Antibody Fv variants against a Vibrio helix-turn-helix transcriptional regulator

Target sequence: MNNINQPAKTNHQQTVQRLLTYSDVCEITNRSRKTIWAKVQNNSFPRPVKQGNRTVGWRQSDIELWINSNIGGSANA

Starting Fv: VH: QVQLVQSGAEVKKPGASVKVSCKASGYTSFYSWIHWVRQAPGQGLEWMGYINPLFDNTKYNEKFKGKATMTSDTSASTAYMELSSLRSDDTAVYYCARARLLSPGLLDYWGQGTTVTVSS VL: DIVMTQSPSTLSASVGDRVTITCKASQSIRTRLAWYQQKPGKAPKLLISDASTLQSGVPSRFSGSGSGTEFTLTISSLQPDDFATYFCQQTRSSPYTFGQGTKLEIK

The two are predicted to dock like this:
């Protein structure tokens, strides 16, 4: 019964968080827009949220997960 | 709790170099951006650069390229900043600080500062 | 580089006063602005992120506002503990530049 009773903490924060723009992601990663685009195409970077064919941005949780998966150094040891 | 503990005060002669350390401890890991910020006596804060060893990410304020070298030792959870060819106007307090994960410029944890004094 | 300009450089006020410090960016930083408090001999302390988001443990008499290029920090009722130097910082893009600082002196 209580698993639904934590919506304020999770849902409230999620509904307020803005998407990270290309500009934000480039700053976070210190990579060019072209590099990020290429990494999305080869599946080495999270897929963005799209509106039609246009990239709107990235969910913060997706970028956090990607950063955390890289904490161990090279991608799969 | 996240803590950044810096090495002690240094007194140096002009022309020498100094290496300041910044050891991270606590729950969160050493994988965030570690920034260095300078404050000359009676002056404001100057952003010097950051290092994030996870992404091979080092970025310097152009003003400090060639003066400062930022490195890290992830096994020791320690970031370093070396200042070379010291001059009297390098006398300052040098802070390390951690950035929030998705806001690489937002400095939410600061070391206590390391005073470097350069005098003849 | 994004130049951050604070005003005033020094502000004298009495306990209970409402004080306002202004920070201007040389180009739009949207809401990517932080405010820090620094007391003598101490490291800076983050007060406000994203122009208006008050950090945990910071008294509610502190508030921030602004977007684009103009930002303000307001202390609604100045307390003796608020005697300090205040810095703004743009957090939009490196180099993450600071304003020159505002020294708040209590009369």

The site on the regulator was mostly helical. Target I28, I63, I67 and I71 offered a hydrophobic surface to the heavy-chain loops, while target R18, S23, D24 and E27 formed a polar edge facing the light chain. Residues are numbered sequentially along each chain, not by an antibody scheme. All structures and binding outcomes came from computation, and none was measured.

Mutant 1. Heavy L102→G removed a CDR-H3 side chain that lay against target I28, Q60, I63 and E64. According to the model, the replacement likely diminished binding severely. No reliable complex emerged. Glycine presumably left the hydrophobic contact unfilled and may also have loosened the loop. The starting Fv remained the current lead.

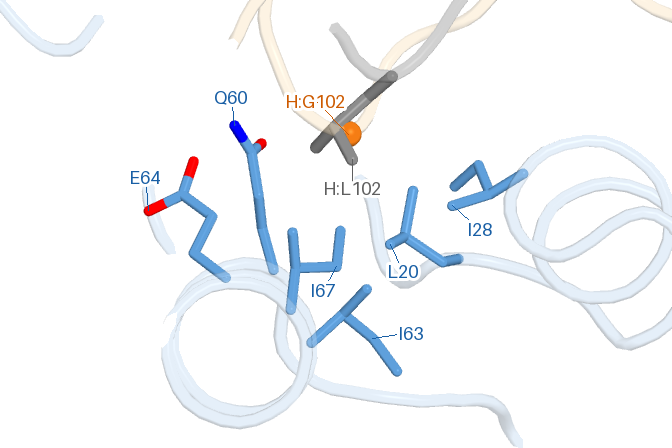
Heavy L102→G near target I28, Q60, I63 and E64, with the old side chain in gray, the new residue in orange and target residues in blue. Only one of the repeated predictions is pictured each time, with dashes for its possible hydrogen bonds; the discussion ignores those that don't recur across predictions.

Mutant 2. Heavy T58→R + light Y96→E changed a CDR-H2 threonine that grazed target N30 and a CDR-L3 tyrosine that rested against target E27 and hydrogen-bonded to it. The mutant was predicted to bind far less avidly than the current lead. It could not be placed with confidence. Repulsion between the new glutamate and target E27 was a plausible cause, although neither replacement was tested alone.

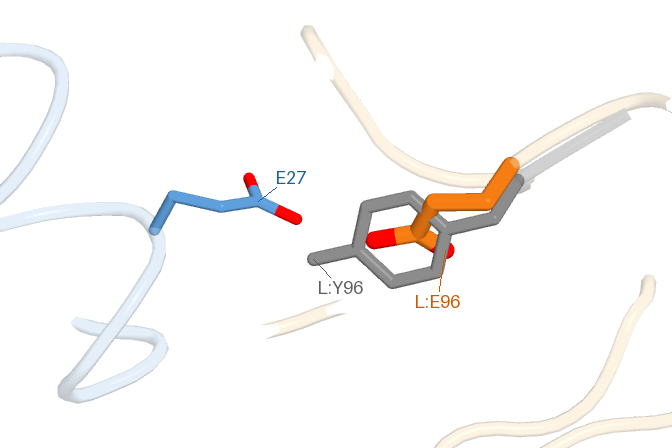
Light Y96→E beside target E27, with the mutant laid onto the earlier pose.

Mutant 3. Heavy W33→F reduced the CDR-H1 ring that sat against target I28. On assessment, the modelled binder outperformed the current lead and took its place. Heavy F33 only brushed target E27 and I28, but the Fv shifted: heavy Y50 gained a hydrogen bond to target E27, and heavy F55 moved from target I67 to I28. The benefit probably came from this resettling, despite some contacts lost by CDR-H3.

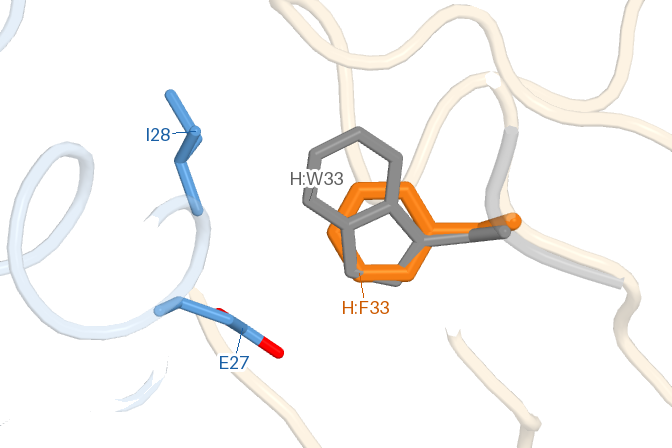
Heavy W33→F near target E27 and I28, with the old binder laid onto the new pose.

Mutant 4. Heavy F33→N put a small amide in place of the ring that skimmed target E27 and I28. With the current lead as the baseline, predicted affinity fell sharply. The asparagine held no lasting contact, and in the shifted pose heavy Y50 left target E27 and heavy F55 left target I28. An aromatic ring here seemed to support its neighbours even when it made little contact itself.

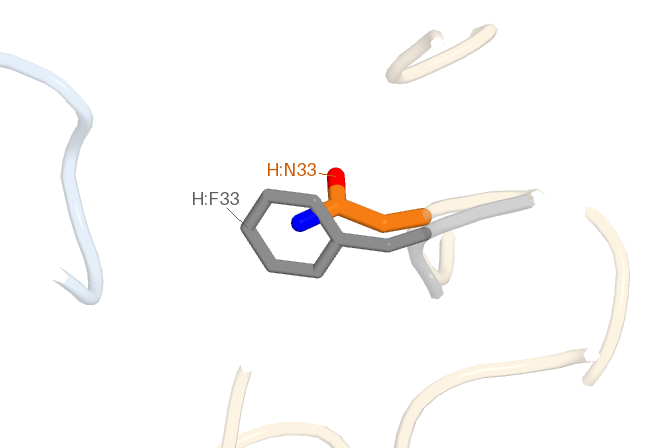
Heavy F33→N, with the old binder laid onto the new pose.

Mutant 5. Light S94→D replaced a CDR-L3 serine in marginal contact with target E27. Against the current lead, computed binding was weaker. The aspartate sat close to target E27, so repulsion between the two carboxylates was the likely cost. The pose also shifted, and heavy N57 exchanged its hydrogen bond with target N30 for one with the target E27 backbone.

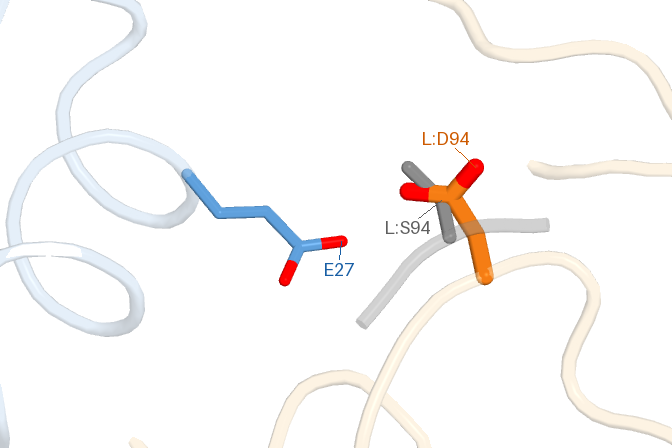
Light S94→D beside target E27.

Mutant 6. Heavy Y50→K + heavy N52→M altered two CDR-H2 residues: the tyrosine leaned on target E27 and hydrogen-bonded to it, and the asparagine just reached target I28. Put simply, the pair was expected to make the binder stick less tightly. Heavy K50 bonded to the target E27 backbone without forming a salt bridge, and heavy M52 grazed target I67. Loss of the tyrosine may have mattered, but the two effects were not separated.

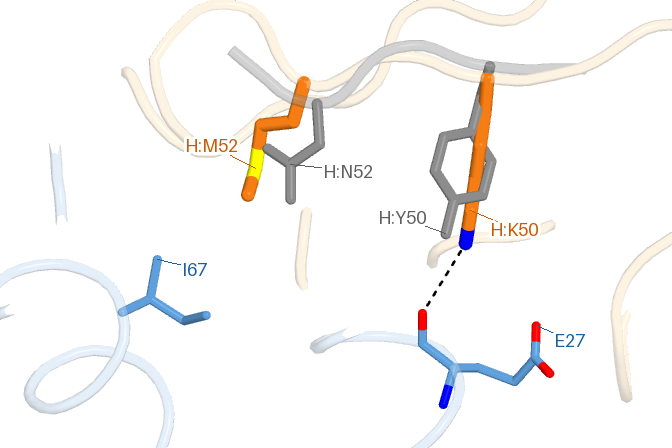
Heavy Y50→K + heavy N52→M near target E27 and I67, with the old binder laid onto the new pose.

Mutant 7. Heavy F30→V shortened a CDR-H1 residue that had no persistent contact with the target. The model suggested no effect on binding. Valine also stayed clear of the target, which probably explained the tolerance. The pose shifted and added CDR-H2 contacts with target I28 and N30, to no evident benefit.

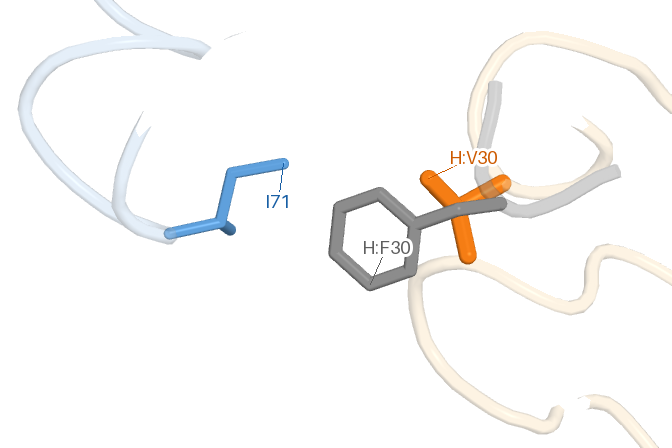
Heavy F30→V, shown with target I71.

Mutant 8. Heavy L101→H + light S94→D replaced a CDR-H3 leucine lying against target I28 and I67, along with the serine at the fringe of target E27. This mutant was predicted to bind much less avidly than the current lead. The Fv adopted a different pose, with heavy H101 against target P46 and R47 and light D94 out of contact. Because the aspartate alone had cost less, the polar histidine probably added to the loss by suiting the isoleucine surface poorly.

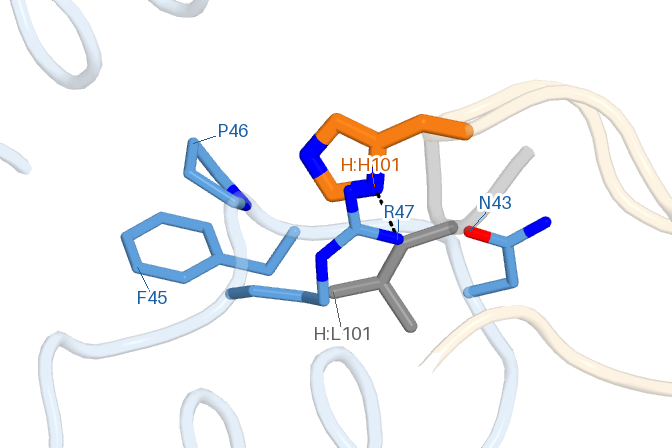
Heavy L101→H near target N43, F45, P46 and R47, with the old binder laid onto the new pose.

Mutant 9. Heavy Y50→A removed both the ring and the hydroxyl that engaged target E27. When assessed computationally, the binder underperformed the current lead. Alanine made no stable contact, and heavy F55 and L101 both slipped off target I28. Heavy K59 picked up the target E27 backbone, apparently without compensating. The tyrosine therefore seemed to help seat the Fv as well as hold the glutamate.

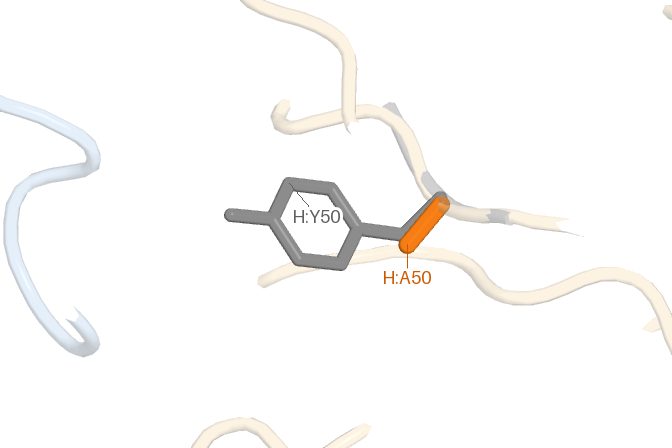
Heavy Y50→A, with the old binder laid onto the new pose.

Mutant 10. Heavy L102→S put a small hydroxyl side chain where leucine met target I28 and Q60. Relative to the current lead, the replacement greatly lowered predicted affinity. As with glycine, no dependable binding arrangement was found. Serine is less flexible than glycine, so the missing hydrophobic bulk was the simpler explanation for both results.

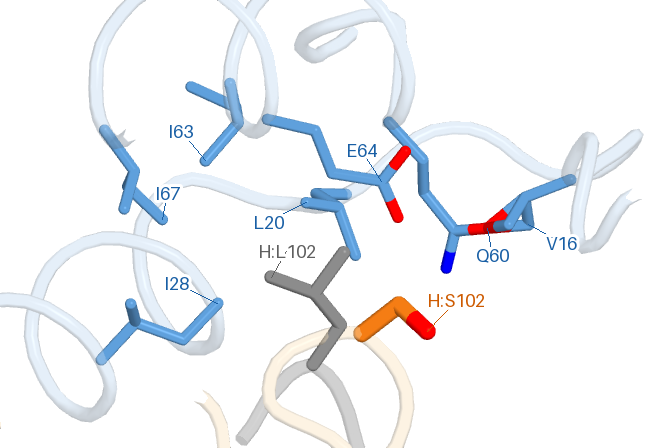
Heavy L102→S among target L20, I28, Q60, I63 and E64.

Mutant 11. Heavy L101→V trimmed the side chain that spanned target I28 and I67. Compared with the current lead, modelled binding was equivalent. Valine kept the contact with target I67 and gave up the one with I28. A smaller aliphatic residue appeared sufficient here, though it was not carried forward.

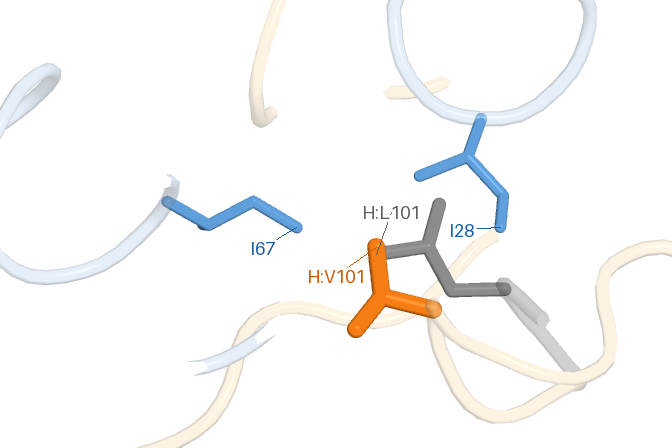
Heavy L101→V beside target I28 and I67.

Mutant 12. Heavy S29→I + heavy F30→I changed adjacent CDR-H1 residues, neither in regular contact with the target. In short, the binder was expected to stick about as tightly as before. Heavy I29 stayed off the surface, and heavy I30 only skimmed target I71. A new backbone hydrogen bond from heavy L102 to target R18 may have offset some lost packing around target I28.

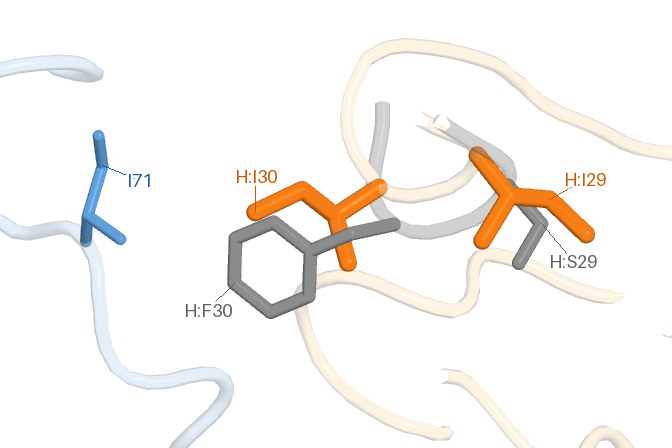
Heavy S29→I + heavy F30→I, shown with target I71.

Mutant 13. Light Y96→W exchanged the tyrosine that touched and hydrogen-bonded to target E27 for a larger aromatic residue. By the model's account, binding was likely unchanged. Tryptophan still lay against target E27 but lacked the hydrogen bond, while heavy P104 gained contact with the same glutamate. Ring contact seemed able to serve here without the hydroxyl.

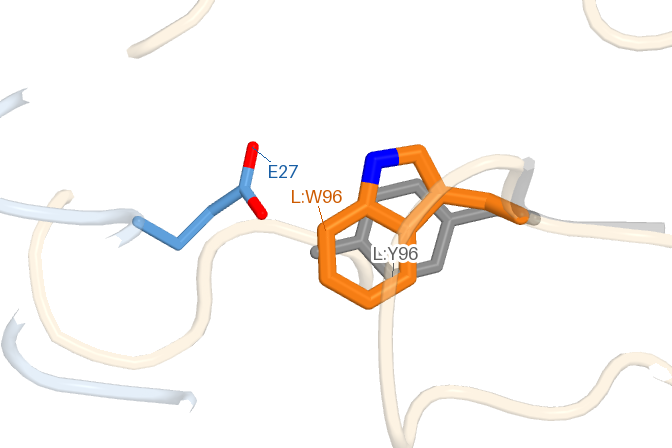
Light Y96→W beside target E27.

Mutant 14. Heavy N52→Q added one methylene to the CDR-H2 amide that scarcely reached target I28. The mutant was predicted to bind more avidly than the current lead, and succeeded it. Glutamine hydrogen-bonded to the target I28 backbone. As the pose adjusted, heavy F55 gained contacts with target W66 and I67 and a backbone hydrogen bond to target N30. The extra reach probably let the amide bond in a pose that also suited heavy F55.

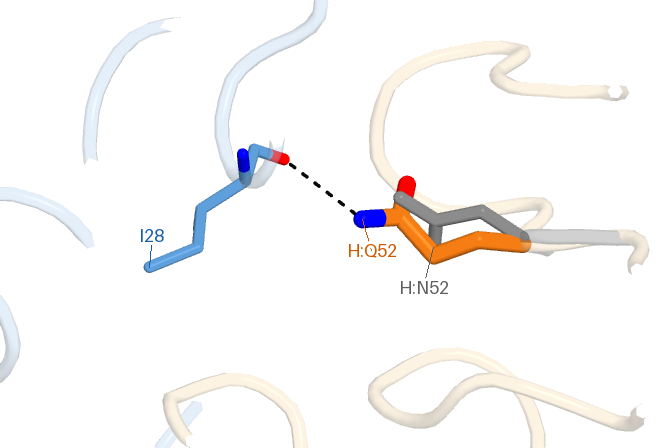
Heavy N52→Q beside target I28, with the old binder laid onto the new pose.

Mutant 15. Heavy S29→I, this time alone, replaced a serine that made no sustained target contact. Predicted affinity stayed at the level of the current lead, and the replacement was not kept. Isoleucine did not engage the target either, which likely accounted for the result. New polar contacts from light R92 and S94 to target D24 and E27 came with the loss of the contact between heavy F55 and target I67.

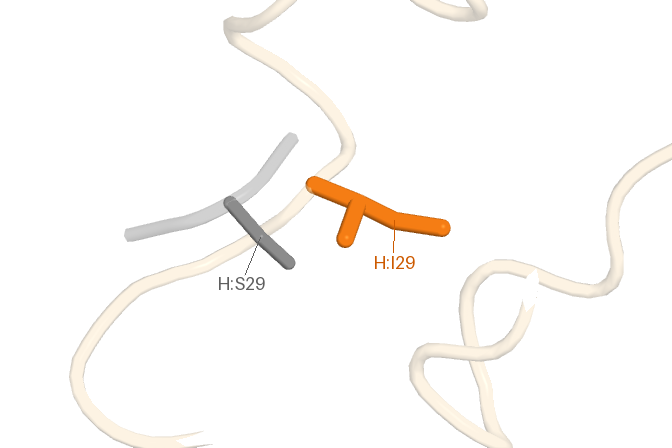
Close-up of heavy S29→I.

Mutant 16. Heavy S29→I + heavy F33→W paired that same replacement with a return to tryptophan where phenylalanine lightly touched target E27 and I28. In the computed assessment, the binder outperformed the current lead, and both replacements were carried forward. Heavy W33 lay against both target residues, while heavy I29 remained out of contact. Since heavy S29→I alone had been neutral, tryptophan probably supplied the gain. Phenylalanine had been preferred in mutant 3, so the pose reached with heavy Q52 may have accommodated the larger ring better.

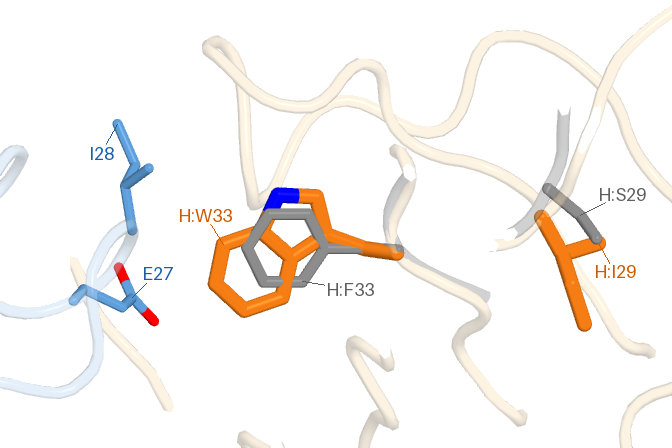
Heavy S29→I + heavy F33→W, shown with target E27 and I28.

Mutant 17. Heavy T28→D introduced a negative charge at a CDR-H1 position with no consistent target contact. Against the current lead, predicted binding was equivalent, and threonine was retained. The aspartate also found no partner, and its charge was probably too far from the interface to matter. Heavy Y31 gained a contact with target I67.

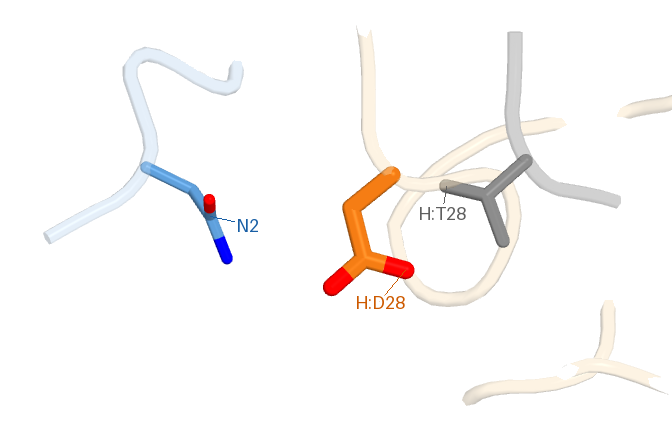
Heavy T28→D, shown with target N2.

The best design was mutant 16, which had a confidently modelled interface and was predicted to bind far better than the starting Fv. It differed from the start only by heavy S29→I + heavy N52→Q, because heavy position 33 had returned to tryptophan.

Final Fv: VH: QVQLVQSGAEVKKPGASVKVSCKASGYTIFYSWIHWVRQAPGQGLEWMGYIQPLFDNTKYNEKFKGKATMTSDTSASTAYMELSSLRSDDTAVYYCARARLLSPGLLDYWGQGTTVTVSS VL: DIVMTQSPSTLSASVGDRVTITCKASQSIRTRLAWYQQKPGKAPKLLISDASTLQSGVPSRFSGSGSGTEFTLTISSLQPDDFATYFCQQTRSSPYTFGQGTKLEIK

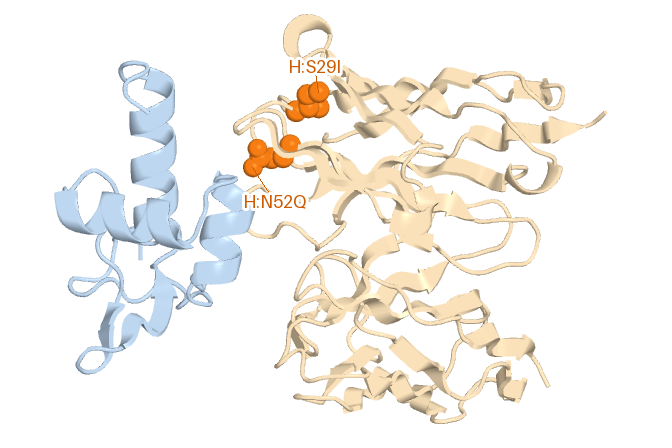
The final complex, with the target in pale blue, the binder in pale orange and the side chains that differ from the start as orange spheres.

The predictions favored a binder that covered the surface around target I28 with hydrophobic side chains. Heavy L102, which met target L20, I28, Q60 and E64 in the final model, appeared to need its bulk, whereas heavy position 101 accepted leucine or valine. Heavy F55 and L54 extended the cover to target W66 and I71. Heavy position 52 did best with a glutamine reaching the target I28 backbone, and heavy position 33 needed an aromatic ring, with tryptophan preferred once that glutamine was present.

At the polar edge, the predictions favored aromatic residues around target E27: tyrosine at heavy position 50, and tyrosine or tryptophan at light position 96. Light R32 and D50 formed salt bridges with target D24 and R18, respectively, though neither was varied. Heavy positions 28 to 30 tolerated every replacement tried. The changes to avoid were small residues at heavy position 102, loss of the ring at heavy position 33 or 50, and an acidic side chain near target E27, along with histidine at heavy position 101 on less direct evidence.